Substitutions in a nanobody against a response regulator receiver domain

The starting design was a 112-residue nanobody that could not be placed with confidence on its target, a response regulator receiver domain protein from Planctomycetes bacterium Pan216. All structures and binding effects described here were predicted by computer, and none was measured.

Target sequence: MSHWILVVDHQPRSRHLLREELERDFHVVAPESGRAARRLLEDMIFDLAIIDMRLPDVNVPEWLDDIGDHTAFFALADEGELVSASHILLDALHYGAERVFEKNVPAHYILDSVRAYFESDCFADRQACRKVPMRFVQKHAACV

Starting nanobody: EVQLVESGGGLVQAGGSLRLSCVASGIPISFVLMAWYRQPPGNERDWVATILGSGANYADSVKGRFTVSRDNAKNTLYLQMNSLEPEDTATYYCWDNALQIWGQGTLVTVSS

Modelled complex:
Amino acid sequence: MSHWILVVDHQPRSRHLLREELERDFHVVAPESGRAARRLLEDMIFDLAIIDMRLPDVNVPEWLDDIGDHTAFFALADEGELVSASHILLDALHYGAERVFEKNVPAHYILDSVRAYFESDCFADRQACRKVPMRFVQKHAACV
Amino acid sequence: EVQLVESGGGLVQAGGSLRLSCVASGIPISFVLMAWYRQPPGNERDWVATILGSGANYADSVKGRFTVSRDNAKNTLYLQMNSLEPEDTATYYCWDNALQIWGQGTLVTVSS
Repeated sequence: MSHWILVVDHQPRSRHLLREELERDFHVVAPESGRAARRLLEDMIFDLAIIDMRLPDVNVPEWLDDIGDHTAFFALADEGELVSASHILLDALHYGAERVFEKNVPAHYILDSVRAYFESDCFADRQACRKVPMRFVQKHAACV
Repeated sequence: EVQLVESGGGLVQAGGSLRLSCVASGIPISFVLMAWYRQPPGNERDWVATILGSGANYADSVKGRFTVSRDNAKNTLYLQMNSLEPEDTATYYCWDNALQIWGQGTLVTVSS
């Protein structure tokens, strides 16, 4: 169980709680911003990204449209005044999110979901196709 | 141990109503995407309804007749089925997106 997880959450408390829970089983990189996460994806391979849909410094839907075929991801969102969590998370499924959660979900449930995902056939199929950092990936119909 | 257990199925006459329940253990249903599916006899499993947060979505064939809801205190998902038709006859399953697990199902039979 030596999988690598990217956690993208600009809020320090939630980022810390999720990192600590996941580090029980996995290698976790948890940058403080969406821009830092995008740079990491240029140079590193992650088995899963867990992404807060409400990042202040990137347009998350546009970013996920670029990375959805490259890196499997789970999406998190809290309720917002203008756009509900359910709206954003259903959009994330459309962009290829493997799983979605309201952000206040207990972190241990996310850990259980990550464990189940890494044991799934869907994960095994992705690993066969996506073995290089994003900077080396041509945008076209590849291993699907 | 996590599991989903459906109940409330049975025989009902066309035009009648029925409420299905899905009790979740180890799944915090208020925070995750939950869904109802159904499998008519001899057919594939079809999507019925999804609930996530404050939002719900329905298949066109059940829209206006079925309502998905939940009771967070009981960790239970519901499907209220009104104006039932014989075509609604199926085994109904609840499903959890996060773990991708199914319940065992509950049979609904709608007679004319």

Residues are numbered sequentially along each chain, without an antibody numbering scheme. Each round made substitutions in the best nanobody so far, called the reference, and was compared with it.

1. The CDR3 substitutions p.Asp96Leu and p.Asn97Arg ranked worse than the starting design. They removed a negative charge and added a positive one, but the pose remained uncertain, so no contact could explain the decline.

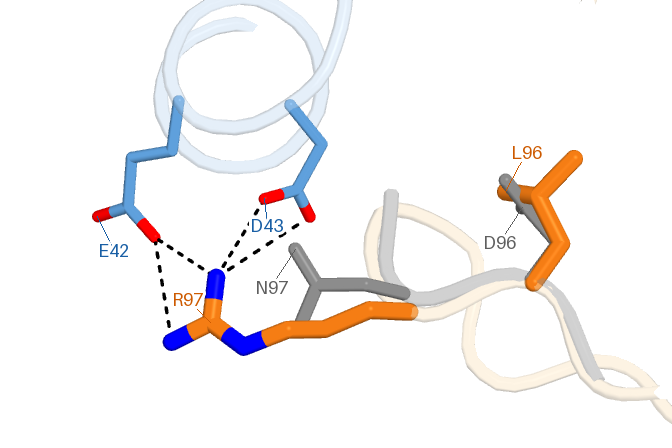
The p.Asp96Leu and p.Asn97Arg sites with target Glu42 and Asp43, the old binder laid onto the new pose (old side chains gray, new ones orange, target residues blue). Here and below, any dashes link polar atoms that lie close in one sampled model; some don't hold up in repeat predictions, and the text doesn't count them.

2. With p.Ser54Thr in CDR2 and p.Ala98Phe and p.Leu99Arg in CDR3, computed binding went down. Three larger side chains brought no reliable pose, and the set was dropped.

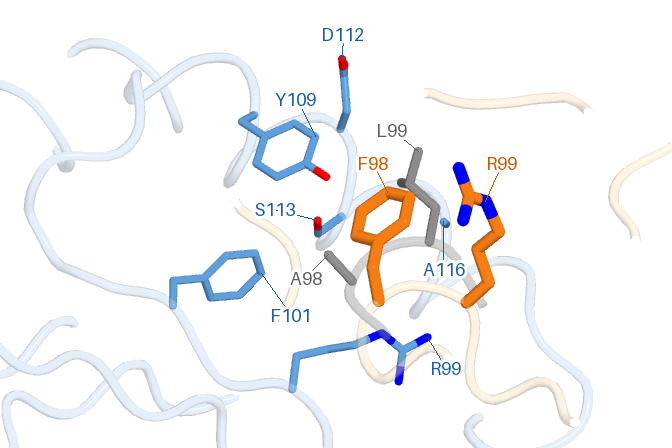
The p.Ala98Phe and p.Leu99Arg sites with target Arg99, Phe101, Tyr109 and Asp112.

3. Combining p.Gly55Leu in CDR2 with p.Asp96Asn and p.Leu99Ala in CDR3 was inferior by the score. Again there was no dependable interface to interpret, and the starting design remained the reference.

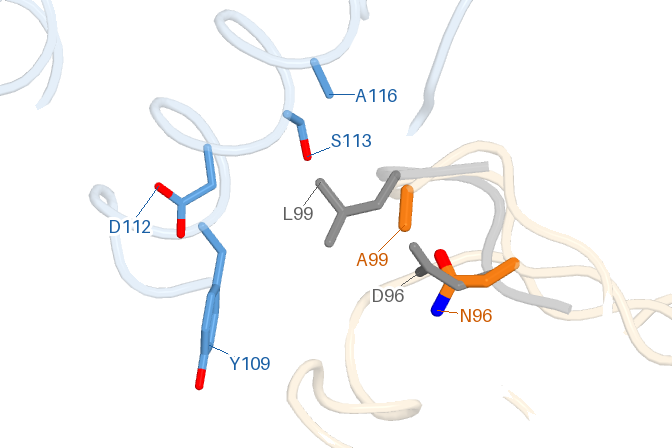
The p.Asp96Asn and p.Leu99Ala sites with target Tyr109, Asp112, Ser113 and Ala116.

4. For p.Phe31Tyr in CDR1 and p.Leu99Met in CDR3, the predicted effect was positive, and the pair became the reference. A credible pose emerged. The binder's Tyr31 lay against target Asn104, Val105 and Pro106 and formed a backbone-to-backbone hydrogen bond with Glu102, while its Met99 rested on the target helix at Asp112, Ser113 and Ala116. Tyrosine may suit a partly polar loop, and flexible methionine may mould to a helix surface, but their contributions could not be separated.

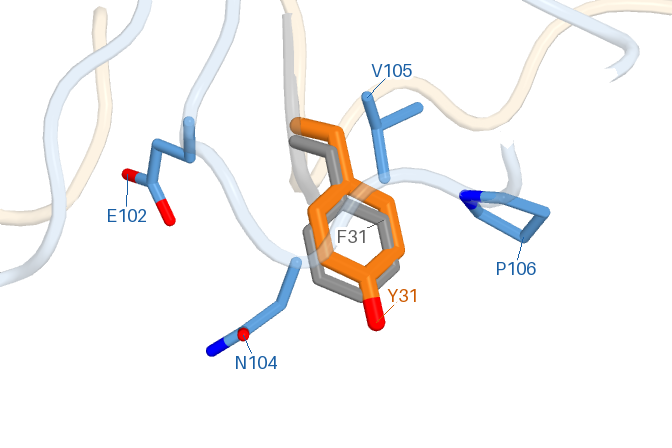
The p.Phe31Tyr site with target Glu102, Asn104, Val105 and Pro106.

5. On its own, p.Leu33Ser in CDR1 ranked far worse and was discarded. Leucine had covered Val100 on a target strand, and with serine the pose became uncertain. This hydrophobic contact probably helped anchor the binder, a role that a small polar side chain could not fill.

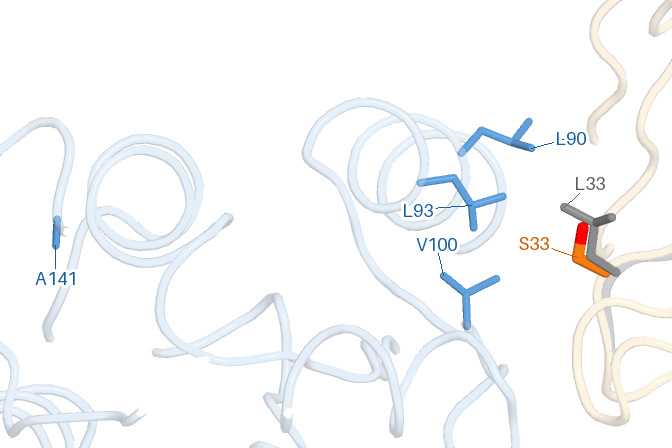
The p.Leu33Ser site with target Leu90, Leu93 and Val100.

6. Computed binding went up with p.Thr50Val in CDR2, which joined the reference. Threonine had made no consistent contact, whereas valine met target Leu90. The pose shifted, and the binder's Asn97 came against target Arg99. Exchanging a hydroxyl for a methyl group plausibly suited the nonpolar surface, although the shift may also have contributed.

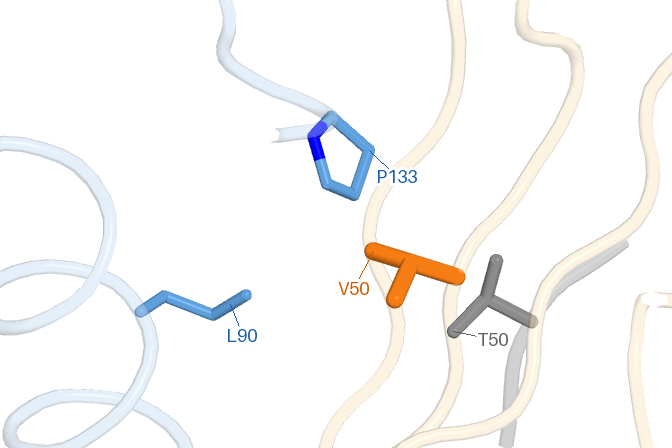
The p.Thr50Val site with target Leu90 and Pro133.

7. The CDR1 substitution p.Val32Thr ranked about the same and was not kept. Valine had rested on target Phe101, while threonine only grazed Val100. Elsewhere, the binder's Leu33 reached target Phe136 and its Tyr37 hydrogen-bonded to the backbone of target Pro133, perhaps offsetting the loss.

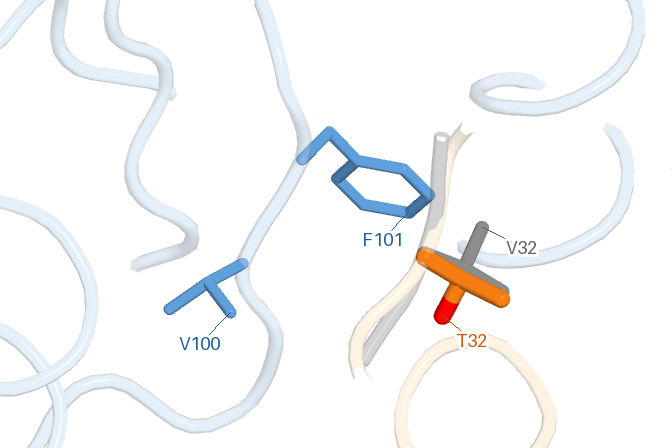
The p.Val32Thr site with target Val100 and Phe101.

8. Together, p.Ser54Phe in CDR2 and p.Trp95Phe in CDR3 had a strongly negative predicted effect, and neither was retained. Ser54 had only brushed target Glu79, and Trp95 had leaned on target Lys131. The variant had no reliable pose, which could reflect crowding at 54, the smaller ring at 95, or both.

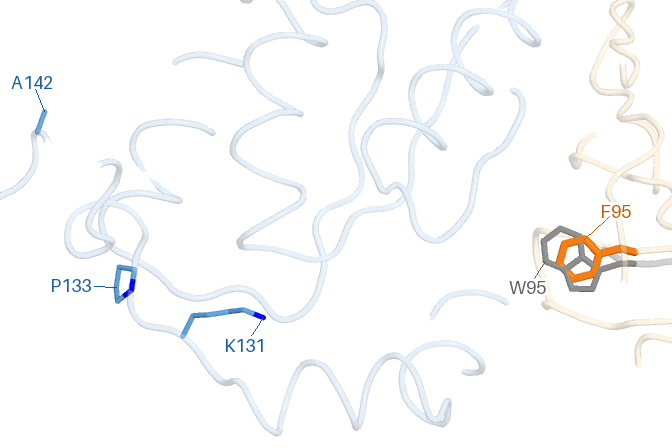
The p.Trp95Phe site with target Lys131 and Pro133.

9. The combination of p.Gly55Leu and p.Asn57Lys in CDR2 with p.Gln100Asn in CDR3 was far superior by the score and became the reference. Gly55 had scarcely reached target Ser86, but leucine covered Ser86, His87 and Leu90. Lys57 also met target Leu90, where asparagine had made no lasting contact. Asn100 gave up glutamine's hydrogen bond to the target's Glu98 backbone and only skimmed Arg99 and Val132. Elsewhere, binder Leu33 gained target Phe136, and binder Tyr37 gained packing and a hydrogen bond at target Pro133.

Better coverage of the Leu90 helix was a plausible cause, though no substitution was isolated. Leu55 had also appeared in round 3, with different partners and no settled pose, so its value may depend on context.

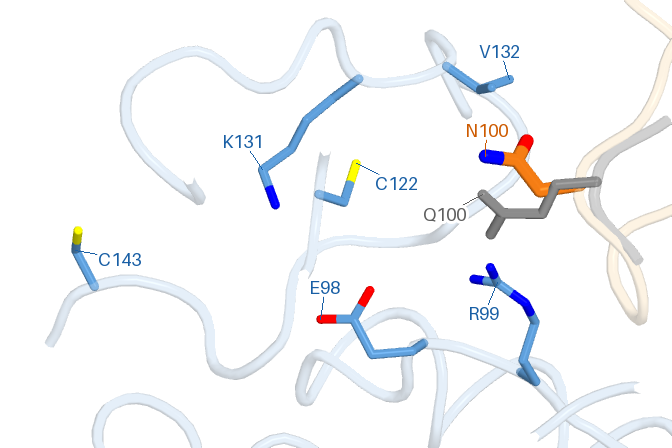
The p.Gln100Asn site with target Glu98, Arg99 and Val132.

10. Computed binding fell steeply with p.Pro28Ile in CDR1 and p.Val50Tyr and p.Leu52Arg in CDR2, and the set was rejected. In the reference, Pro28 rested on target Tyr109, Val50 now lay on Phe136, and Leu52 contacted Ser86 and Leu89, with a backbone hydrogen bond to Ser86. The variant could not be placed confidently. Added bulk or charge at these largely nonpolar contacts may have been responsible.

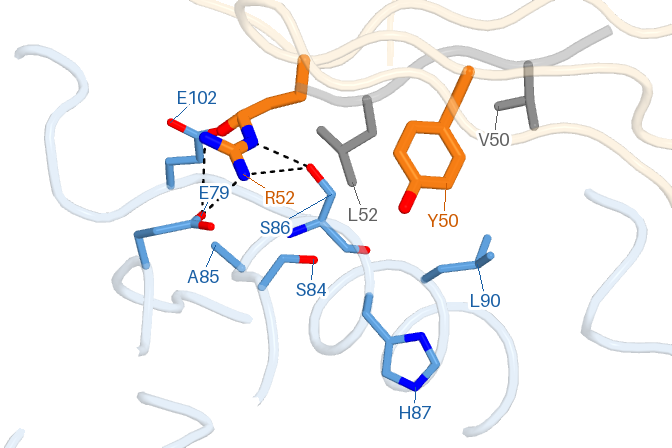
The p.Val50Tyr and p.Leu52Arg sites with target Glu79, Ser86, Leu90 and Glu102.

11. A variant carrying p.Pro28Trp and p.Tyr31Leu in CDR1 and p.Ala98Asn in CDR3 ranked far worse and was set aside. Trp28 hardly touched target Tyr109, and Leu31 moved onto that residue, abandoning Glu102 and the Asn104 to Pro106 loop. Asn98 kept alanine's backbone hydrogen bonds to target Arg99 and Ser113 but lost Phe101, as did the binder's Val32. Despite some new contacts elsewhere, displacement of CDR1 and the uncovering of Phe101 probably proved costly.

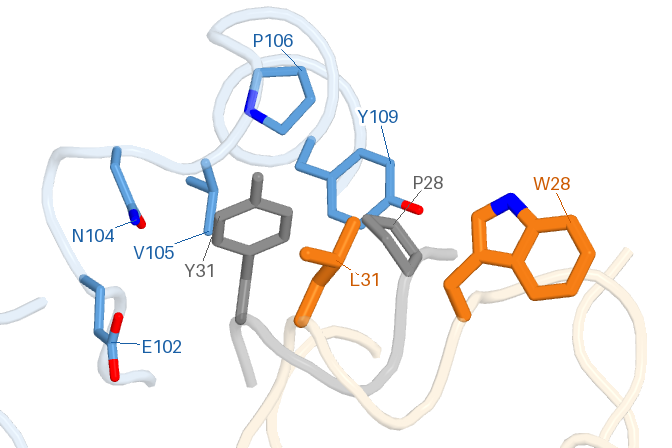
The p.Pro28Trp and p.Tyr31Leu sites with target Glu102, Asn104, Pro106 and Tyr109.

12. The single CDR2 substitution p.Leu55Phe was inferior by the score, so leucine stayed. Phenylalanine touched the same target residues, Ser86, His87 and Leu90. However, the binder's Gly53 lost its backbone hydrogen bond to target Glu102, and its Lys57 left Leu90, suggesting that the larger ring disturbed the surrounding loop.

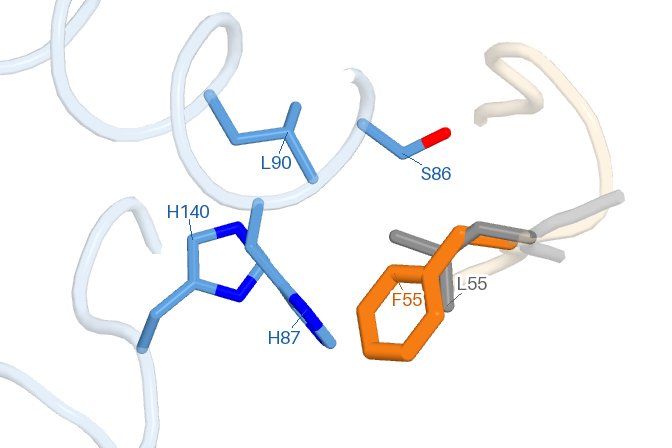
The p.Leu55Phe site with target Ser86, His87 and Leu90.

13. The predicted effect of p.Pro28Ile in CDR1 with p.Met99His in CDR3 was strongly negative, leaving the reference unchanged. Ile28 traded proline's packing on target Tyr109 for a backbone hydrogen bond. His99 made only glancing contact with target Arg99 and Ala116, where methionine had covered Asp112, Ser113 and Ala116. The binder's Tyr31 lost target Glu102 and Asn104, and its Val32 lost Phe101. Either substitution could have unseated these contacts.

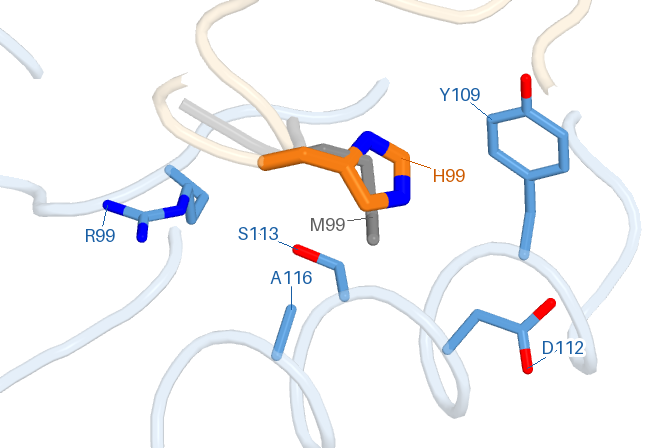
The p.Met99His site with target Arg99, Asp112, Ser113 and Ala116.

14. With p.Asn97Tyr alone in CDR3, computed binding went sharply down, and asparagine was retained. It had hydrogen-bonded to the backbones of target Glu98 and Val100 and, through its own backbone, to Arg99. Tyrosine added packing on Leu93 and Val132 but kept only the Glu98 bond, and the binder's Leu33 lost target Phe136. A compact amide seemed to fit this strand better than a large ring.

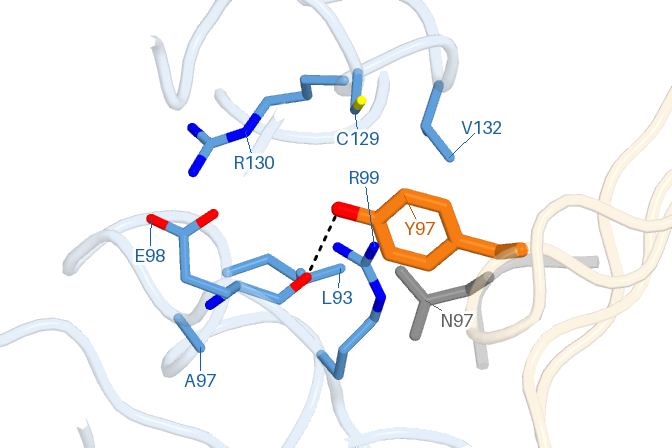
The p.Asn97Tyr site with target Leu93, Glu98, Arg99 and Val132.

15. Pairing p.Tyr31Asp in CDR1 with p.Asn100Ile in CDR3 ranked far worse, and both were dropped. The pose was no longer trustworthy. Because Asn100 had made little contact, the likelier cause was replacing the ring on the target's Asn104 to Pro106 loop with a short acid near target Glu102, though this was not tested separately.

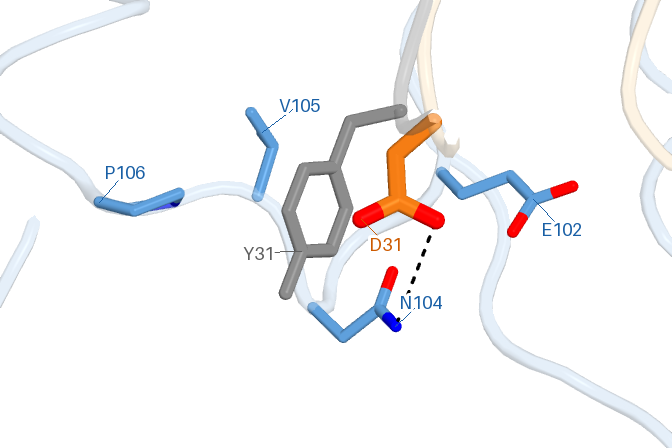
The p.Tyr31Asp site with target Glu102, Asn104, Val105 and Pro106.

The best design overall came from round 9 and carried p.Phe31Tyr, p.Thr50Val, p.Gly55Leu, p.Asn57Lys, p.Leu99Met and p.Gln100Asn. It ranked far better than the start, and its interface was predicted with confidence.

Final nanobody: EVQLVESGGGLVQAGGSLRLSCVASGIPISYVLMAWYRQPPGNERDWVAVILGSLAKYADSVKGRFTVSRDNAKNTLYLQMNSLEPEDTATYYCWDNAMNIWGQGTLVTVSS

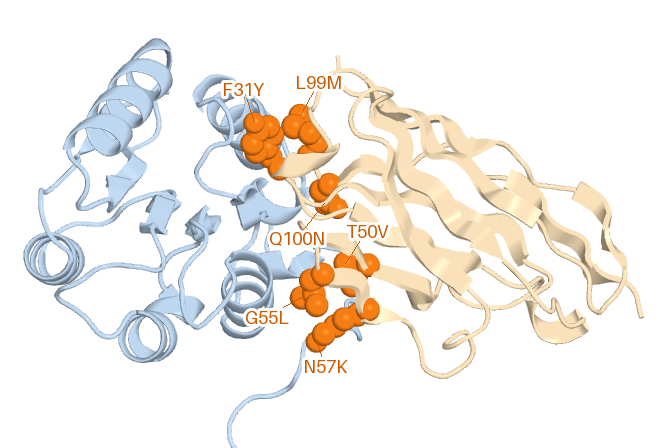
The final complex, with the target pale blue, the binder pale orange and side chains that differ from the start as orange spheres.

Against this target, the predictions favored moderately sized hydrophobic side chains: leucine at binder position 33 against target Val100 and Phe136, valine at 50 against Phe136, and leucines at 52 and 55 on the helix from Ser86 to Leu90, supported by Lys57. Along the target's Glu98 to Phe101 stretch, they favored a small hydrogen-bonding amide at binder position 97, with Ala98 beside it.

With evidence only from combined substitutions, the predictions also favored binder Tyr31 on the target's Asn104 to Pro106 loop, Pro28 on Tyr109, and Met99 on the helix from Asp112 to Ala116. The binder's Tyr37, Trp47, Trp95 and Trp102 covered the target's Val132 to Phe136 segment, where binder Asp46 formed a salt bridge with Arg135. The clearest things to avoid were a small polar residue at binder position 33 and aromatic bulk at 55 or 97, each of which lowered computed binding on its own.